A small helical binder lying across a β-sheet must find shape complementarity on an open surface and pay for the water it strips from every charged group it covers. The sheet here belongs to a MORN repeat variant from Nocardiopsaceae, and it mixes glutamates, basic side chains and exposed aromatic rings. The partner is a 71-residue minibinder. Every structure and binding outcome described here is computed rather than measured.

Target sequence: MKRVEDTELEYDDYVAFYNGEVYTGEAVELGRNGEVIALTTYERGFEHGPSLEWYPGGQLREEGRVDMSRGAVGVWKTWHKDGTLAAERTFDDHGRMVSDREWDADGNVVKDKEYSPPR

Starting binder: SRLRATVRRLLRRYARFRNPELDDGGRFSPPRTRRIAYSGDLPAGVALLRELAEAAPPLRDDEVDEVLAAA

Predicted structure:
Amino acid sequence: MKRVEDTELEYDDYVAFYNGEVYTGEAVELGRNGEVIALTTYERGFEHGPSLEWYPGGQLREEGRVDMSRGAVGVWKTWHKDGTLAAERTFDDHGRMVSDREWDADGNVVKDKEYSPPR
Amino acid sequence: SRLRATVRRLLRRYARFRNPELDDGGRFSPPRTRRIAYSGDLPAGVALLRELAEAAPPLRDDEVDEVLAAA
Repeated sequence: MKRVEDTELEYDDYVAFYNGEVYTGEAVELGRNGEVIALTTYERGFEHGPSLEWYPGGQLREEGRVDMSRGAVGVWKTWHKDGTLAAERTFDDHGRMVSDREWDADGNVVKDKEYSPPR
Repeated sequence: SRLRATVRRLLRRYARFRNPELDDGGRFSPPRTRRIAYSGDLPAGVALLRELAEAAPPLRDDEVDEVLAAA
């Protein structure tokens, strides 16, 4: 899969282009020391597929998937800087959040919500 | 700039889904948030980020706070 830096992409109404062509591939954002701090996946110019963020130093901060038509789908996870789970959010097939569970750095649950979709 | 890229990344967090805890009447729609995030218009992006951080505190973290304080 092609990979470019986010700064090499041009955007027209949120459609991503690389060298004038609609982009399919990965786009990375680099931190101060040249490390990858974010990875976004594009298909035909739209965000689609894996989405990841890291803290400086390489610890995974956030991971999930995006569908170009629906937005966030499936299970999205975030972690604290020490690598412990910070949040787990689930989304239905229409990109609606159906659950949000959050933990503090000591592992205590600090949020535990479920959402009912509109009838 | 680095600030522009950071603001775009932070706004992307809000643009991925409709927040069920927002009573916004459609004010903060994912398509609209995404359009501003990718526009390169830093003042508009910062203004929207500030509004979203106030309206949807659960997605607000230290990085959002640092960006808003610096802007």

Each candidate is built from, and compared with, the best binder so far, called the working design. Replacements are always in the binder.

## Candidate 1: R8F/E21D/R35G

Binder Arg8 pairs with target Asp6, Glu21 engages target Lys111 and Tyr115, and Arg35 grazes target Asp13. The predicted binding call is a loss. Phe8 finds no steady partner, while Asp21 keeps target Tyr115 and switches to Lys113. The missing Arg8 salt bridge may be responsible, as may a helix-loosening glycine.

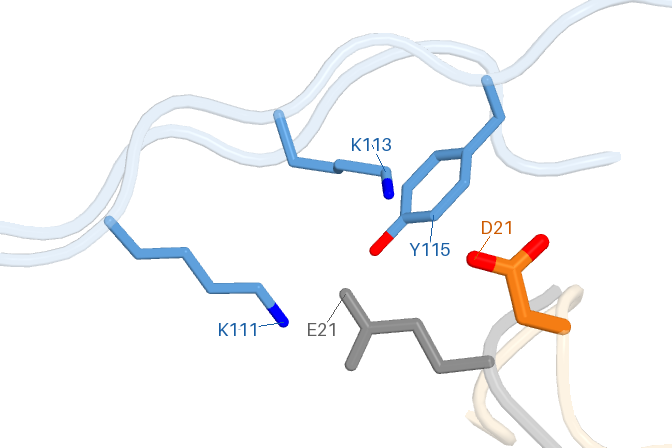
E21D beside target Lys111, Lys113 and Tyr115, with the old side chain gray, the new one orange and target residues blue. Throughout, dashed lines are the polar contacts of just the one model drawn; the text goes by what most predictions agree on, which may be fewer bonds.

## Candidate 2: R2Y/R16L/F17D

Binder Arg2 brushes target Arg32. Arg16 bridges target Glu47 and Glu62 and rests on Trp76, while Phe17 lies against target Phe91 and Met97. In the model, this candidate badly underperforms the working design, and no reliable complex emerges. Removing a cation and adding a carboxylate near target glutamates is a plausible cause.

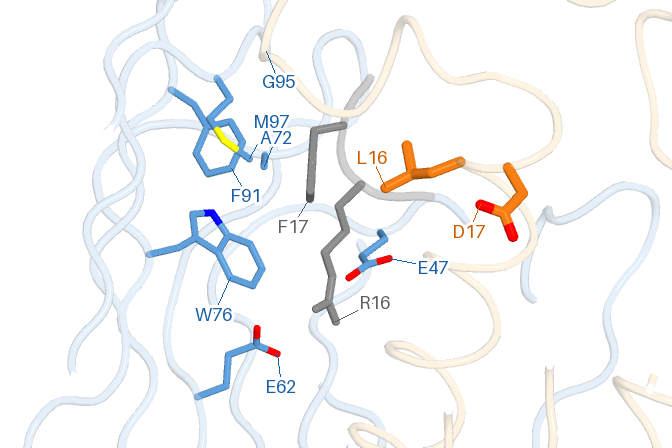
R16L/F17D laid onto the earlier pose, near target Glu47, Glu62, Trp76 and Phe91.

## Candidate 3: R2Y/R12H/L59Q

Binder Arg12 hydrogen-bonds to target Thr40; Arg2 and Leu59 only skim target Arg32 and Arg89, respectively. The predicted interaction is greatly weakened, leaving the pose uncertain. Histidine lacks arginine's reach and dependable charge, but R2Y, shared with the previous candidate, is also a suspect.

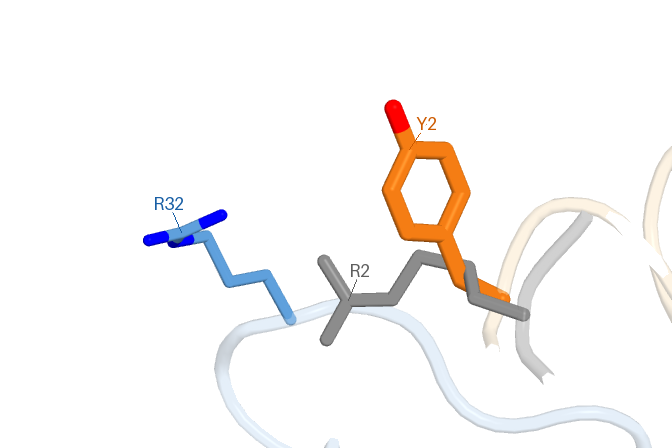
R2Y laid onto the earlier pose, beside target Arg32.

## Candidate 4: R2M/R13E

Binder Arg2 again gives up its slight contact with target Arg32, and Arg13 its salt bridge to target Glu53, close to Arg61. Binding drops sharply, per model, with no credible placement. Glu13 would probably repel target Glu53, although every candidate replacing Arg2 has fared this way.

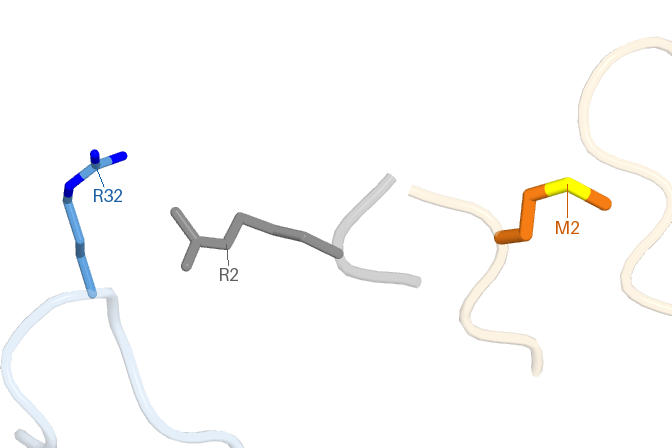
R2M laid onto the earlier pose, beside target Arg32.

## Candidate 5: R9M/R18V/Y38K

Binder Arg9 pairs with target Glu29 and Glu53, Arg18 grazes target Gly95, and Tyr38 sits against target Tyr11 and Tyr14. The computed call is a large loss, and the complex is poorly defined. Methionine cannot form salt bridges, making R9M a likely contributor.

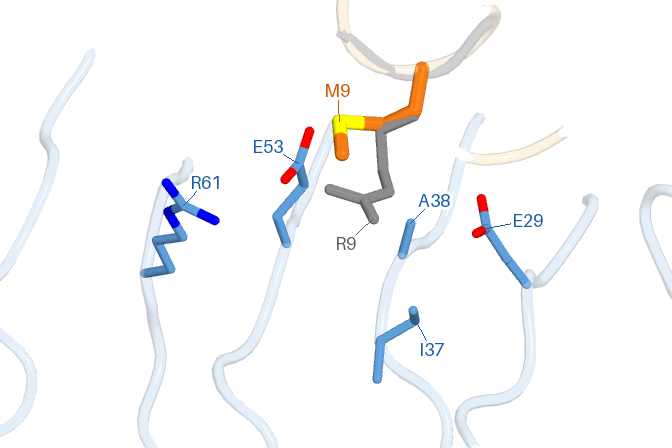
R9M laid onto the earlier pose, near target Glu29, Glu53 and Arg61.

## Candidate 6: P20N/R34K

Binder Pro20 rests on target Met97 and Tyr115, and Arg34 on target Tyr14. The candidate is predicted to perform much like the working design, which is retained. Asn20 keeps only target Tyr115, and Lys34 hardly reaches Tyr14. Binder Arg12 gains target Glu47 as Arg16 loses target Glu62, so the changes may offset each other.

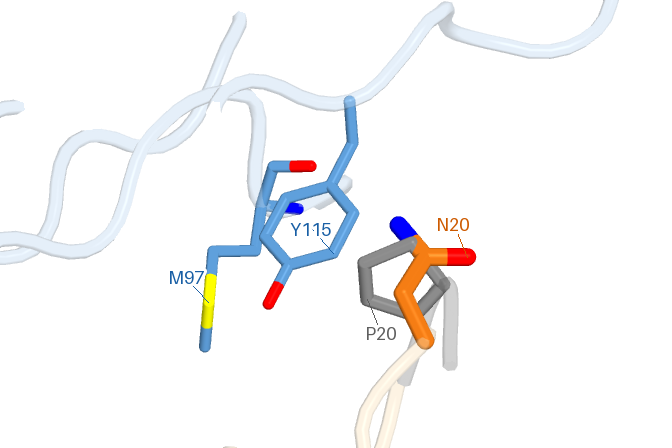
P20N beside target Met97 and Tyr115.

## Candidate 7: R8Y/Y38L/E63Q

Binder Arg8 and Glu63 form salt bridges with target Asp6 and Arg61, respectively, and Tyr38 meets target Tyr11 and Tyr14. The modelled interaction is weakened. Leu38 preserves that packing, but Tyr8 has no stable contact and Gln63 merely leans on target Arg61. Binder Asp62 picks up that arginine, apparently without making up for the lost charge pairs.

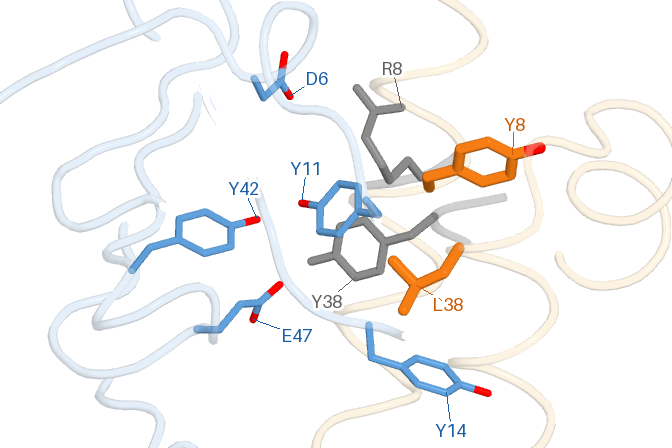
Y38L/R8Y near target Asp6, Tyr11 and Tyr14.

## Candidate 8: T6A/Y38R/A56Y

Binder Thr6 grazes target Glu29, Tyr38 lies on target Tyr11 and Tyr14, and Ala56 has no steady partner. Predicted binding rises, and all three replacements enter the working design. Arg38 packs against target Tyr14 and Phe46 and forms a salt bridge with Glu47, which also exchanges binder Arg16 for Arg12. Arginine can lie along a ring while reaching a carboxylate, so it probably contributes most; Ala6 and Tyr56 add no contacts.

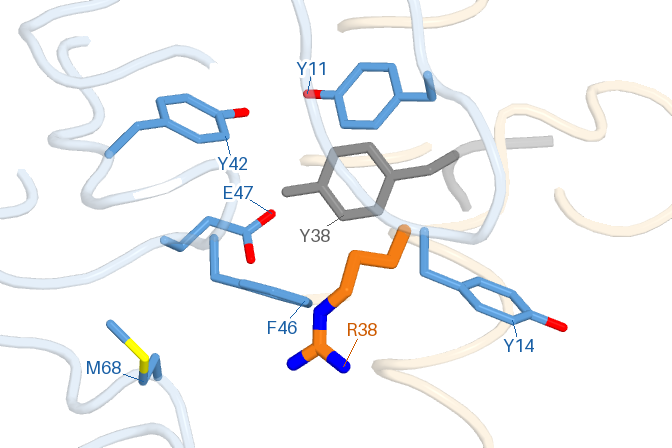
Y38R among target Tyr11, Tyr14, Phe46 and Glu47.

## Candidate 9: P20M/R38V

Binder Pro20 contacts target Met97 and Tyr115, while Arg38 spans target Tyr14, Phe46 and Glu47. The predicted call is a heavy loss. Met20 retains only target Tyr115, and Val38 reaches only target Tyr11. Since losing target Met97 was tolerated in candidate 6, the short, uncharged valine is the likelier cause.

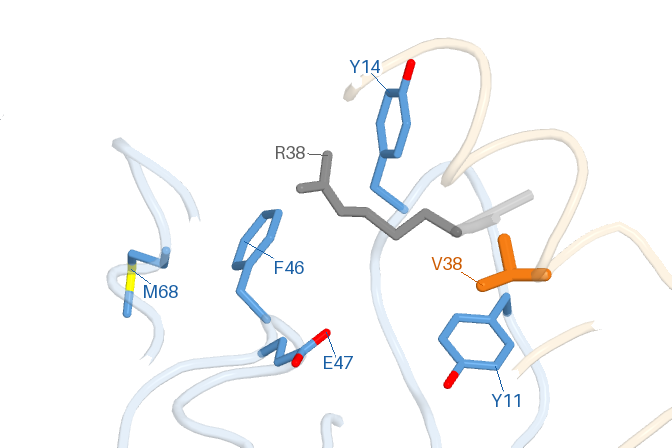
R38V near target Tyr11, Tyr14, Phe46 and Glu47.

## Candidate 10: R18M/N19L

Binder Arg18 lightly touches target Met97, and Asn19 skims target Lys111 and Tyr115. This candidate is predicted to underperform the working design. Met18 has no lasting contact, Leu19 only brushes target Asp100, Lys111 and Tyr115, and binder Glu21 stops packing on that tyrosine. Leucine may be ill suited to such polar surroundings.

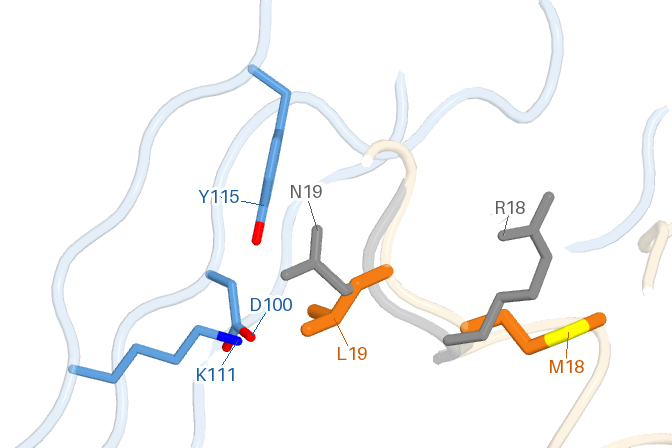
N19L/R18M near target Asp100, Lys111 and Tyr115.

## Candidate 11: F17R/P58D

Binder Phe17 now packs against target Glu62, Trp76, Arg89 and Phe91; Pro58 makes no steady contact. The computed interaction is strengthened, and both replacements are carried forward. Arg17 forms a salt bridge with target Glu62 and lies against Arg89 despite their like charges, while Asp58 stays clear of the target. Pairing the glutamate plausibly outweighs the lost aromatic packing.

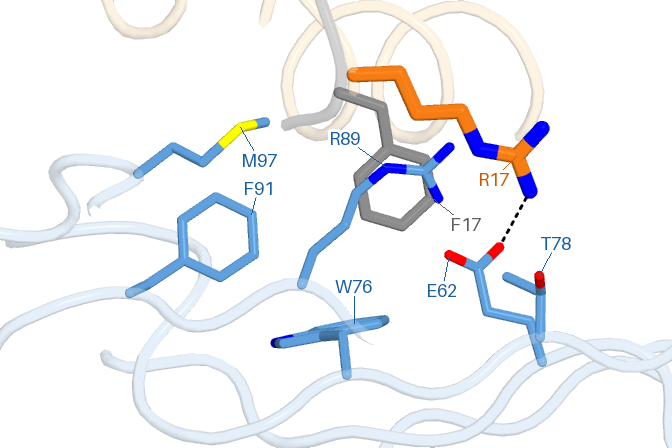
F17R among target Glu62, Trp76, Arg89 and Phe91.

## Candidate 12: R18I/N19D/L59F

Binder Arg18 and Asn19 graze target Met97 and Tyr115, respectively, and Leu59 lacks a regular partner. Binding rises, per model, and this becomes the working design. Asp19 pairs with target Lys111 and both hydrogen-bonds to and packs on Tyr115; binder Arg2 gains a hydrogen bond to the backbone of target Leu30. With Ile18 and Phe59 making only glancing contacts, the aspartate, suited to a lysine and a phenolic hydroxyl, is the most probable explanation.

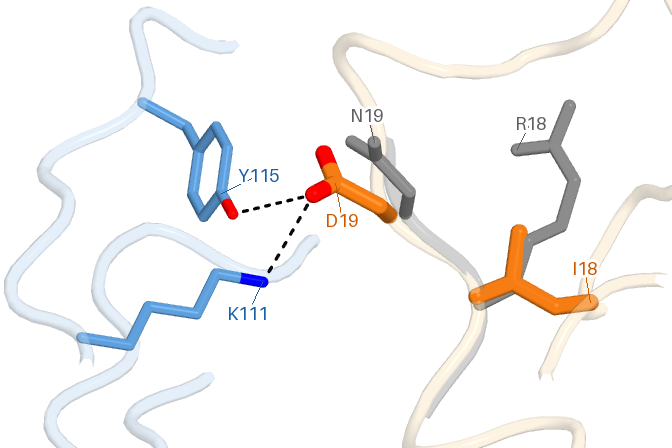
N19D/R18I beside target Lys111 and Tyr115.

## Candidate 13: R13P/R34E/S39D

Binder Arg13 bridges to target Glu53, Arg34 hydrogen-bonds to the backbone of target Arg70, and Ser39 rests on target Tyr14. The modelled call is a large loss. All three contacts fade or vanish, along with the salt bridges from binder Arg16 to target Glu53 and binder Arg38 to target Glu47. Proline may distort the first helix, and added negative charge probably suits this acidic face poorly.

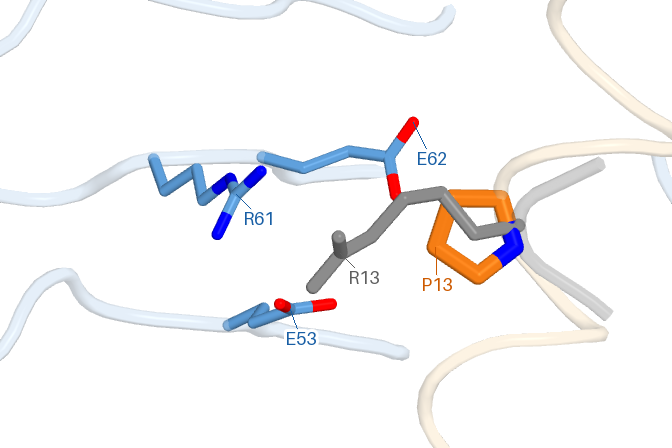
R13P near target Glu53, Arg61 and Glu62.

## Candidate 14: R8Q/P20I/E21L

Binder Arg8 engages target Asp6 and Tyr11, Pro20 target Met97 and Tyr115, and Glu21 target Lys113 and Tyr115. The candidate is predicted to fall far short of the working design and has no trustworthy pose. Removing charge pairs at opposite ends of the interface may leave the binder poorly anchored.

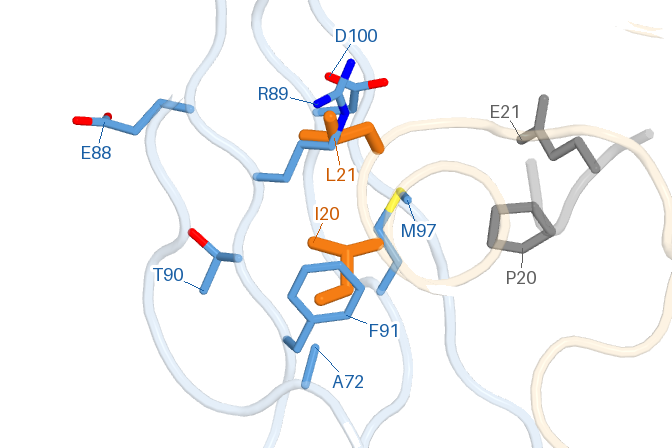
E21L/P20I laid onto the earlier pose, with target Arg89, Phe91, Met97 and Asp100.

## Candidate 15: E21G/D61L

Binder Glu21 pairs with target Lys113 and packs on Tyr115, while Asp61 pairs with target Arg61. The predicted interaction is weakened. Gly21 scarcely touches target Tyr115, and Leu61 loses its partner. Farther away, binder Arg9 and Arg38 release target Glu53 and Glu47, respectively, suggesting that the two carboxylates help position the whole binder.

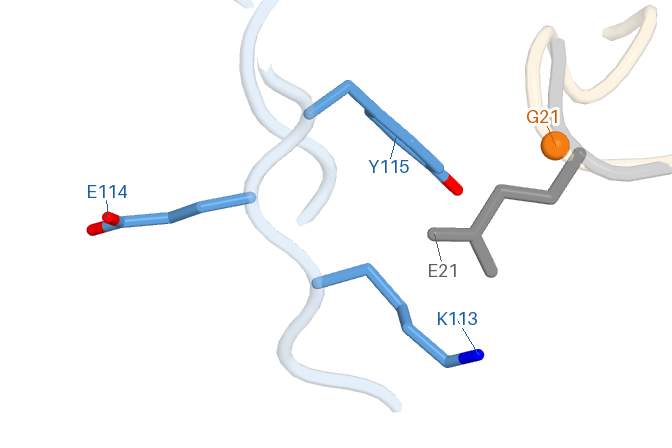
E21G near target Lys113, Glu114 and Tyr115.

## Candidate 16: R17E/P20Y

Binder Arg17 pairs with target Glu62 alongside Arg89, and Pro20 sits on target Met97 and Tyr115. Modelled binding drops steeply. Glu17 still lies against target Arg89 but faces the like charge of Glu62, Tyr20 makes no steady contact, and binder Arg9, Arg38 and Glu63 each lose a salt bridge. Repulsion and a poorly accommodated ring could both contribute.

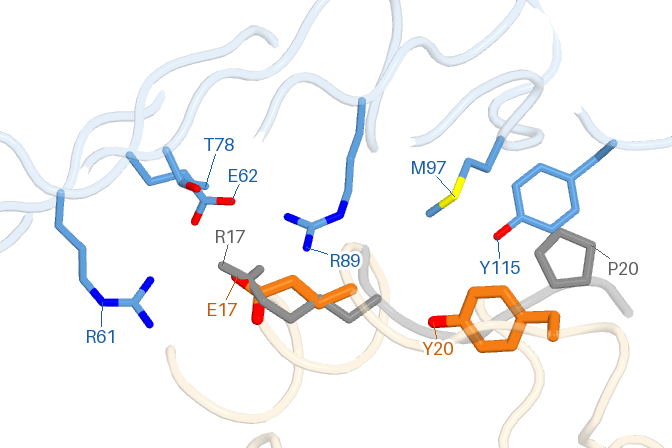
R17E/P20Y near target Glu62, Arg89, Met97 and Tyr115.

## Candidate 17: R17F/P20Y/R38F

Binder Arg17 and Arg38 pair with target Glu62 and Glu47, respectively, and Pro20 covers target Met97 and Tyr115. The predicted call is a large loss. Phe17 packs on target Arg89 and Phe91, and Phe38 on target Tyr11 and Tyr14, but Tyr20 is unengaged and binder Asp19 loses target Lys111. Aromatic packing appears a poor substitute for the salt bridges, though P20Y may share responsibility.

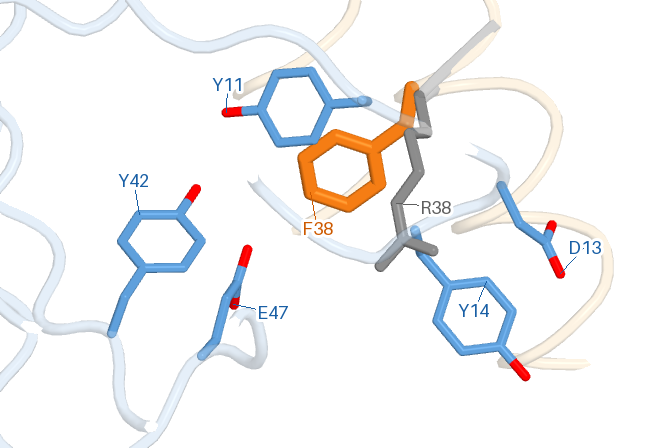
R38F, with the old binder laid onto the new pose, near target Tyr11, Tyr14 and Glu47.

## What the predictions favor

Candidate 12 is the best design overall, with a confidently modelled interface and predicted binding far better than the starting binder's. It carries T6A/F17R/R18I/N19D/Y38R/A56Y/P58D/L59F.

Final binder: SRLRAAVRRLLRRYARRIDPELDDGGRFSPPRTRRIARSGDLPAGVALLRELAEAYPDFRDDEVDEVLAAA

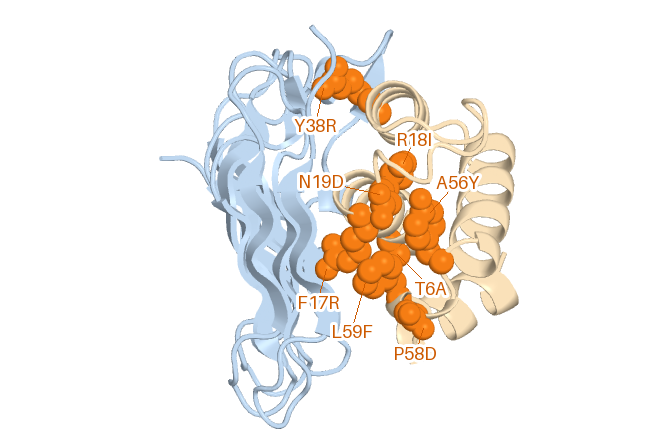
The final complex, with the target pale blue, the binder pale orange and side chains that differ from the start as orange spheres.

The predictions favor a binder whose charges mirror the target's region by region. Arginines at binder positions 8, 9, 12, 13, 16 and 17 line the first helix, meeting target Asp6, Glu29, Glu47, Glu53 and Glu62. Arginine at 38 joins target Glu47 to aromatic packing on Tyr14 and Phe46. Where the target turns basic, carboxylates are preferred: at binder positions 19 and 21 for target Lys111 and Lys113, and at 61 and 63 for target Arg61. Binder position 20 suits a compact residue against target Tyr115, proline or perhaps asparagine.

Because replacements come in groups, these assignments remain inferences. The predictions disfavor acids or proline among the first helix's arginines, bulky side chains at 20, and possibly any replacement of binder Arg2. Above all, they argue against trading a paired charge for a hydrophobic side chain, even where the target's exposed rings seem to invite one.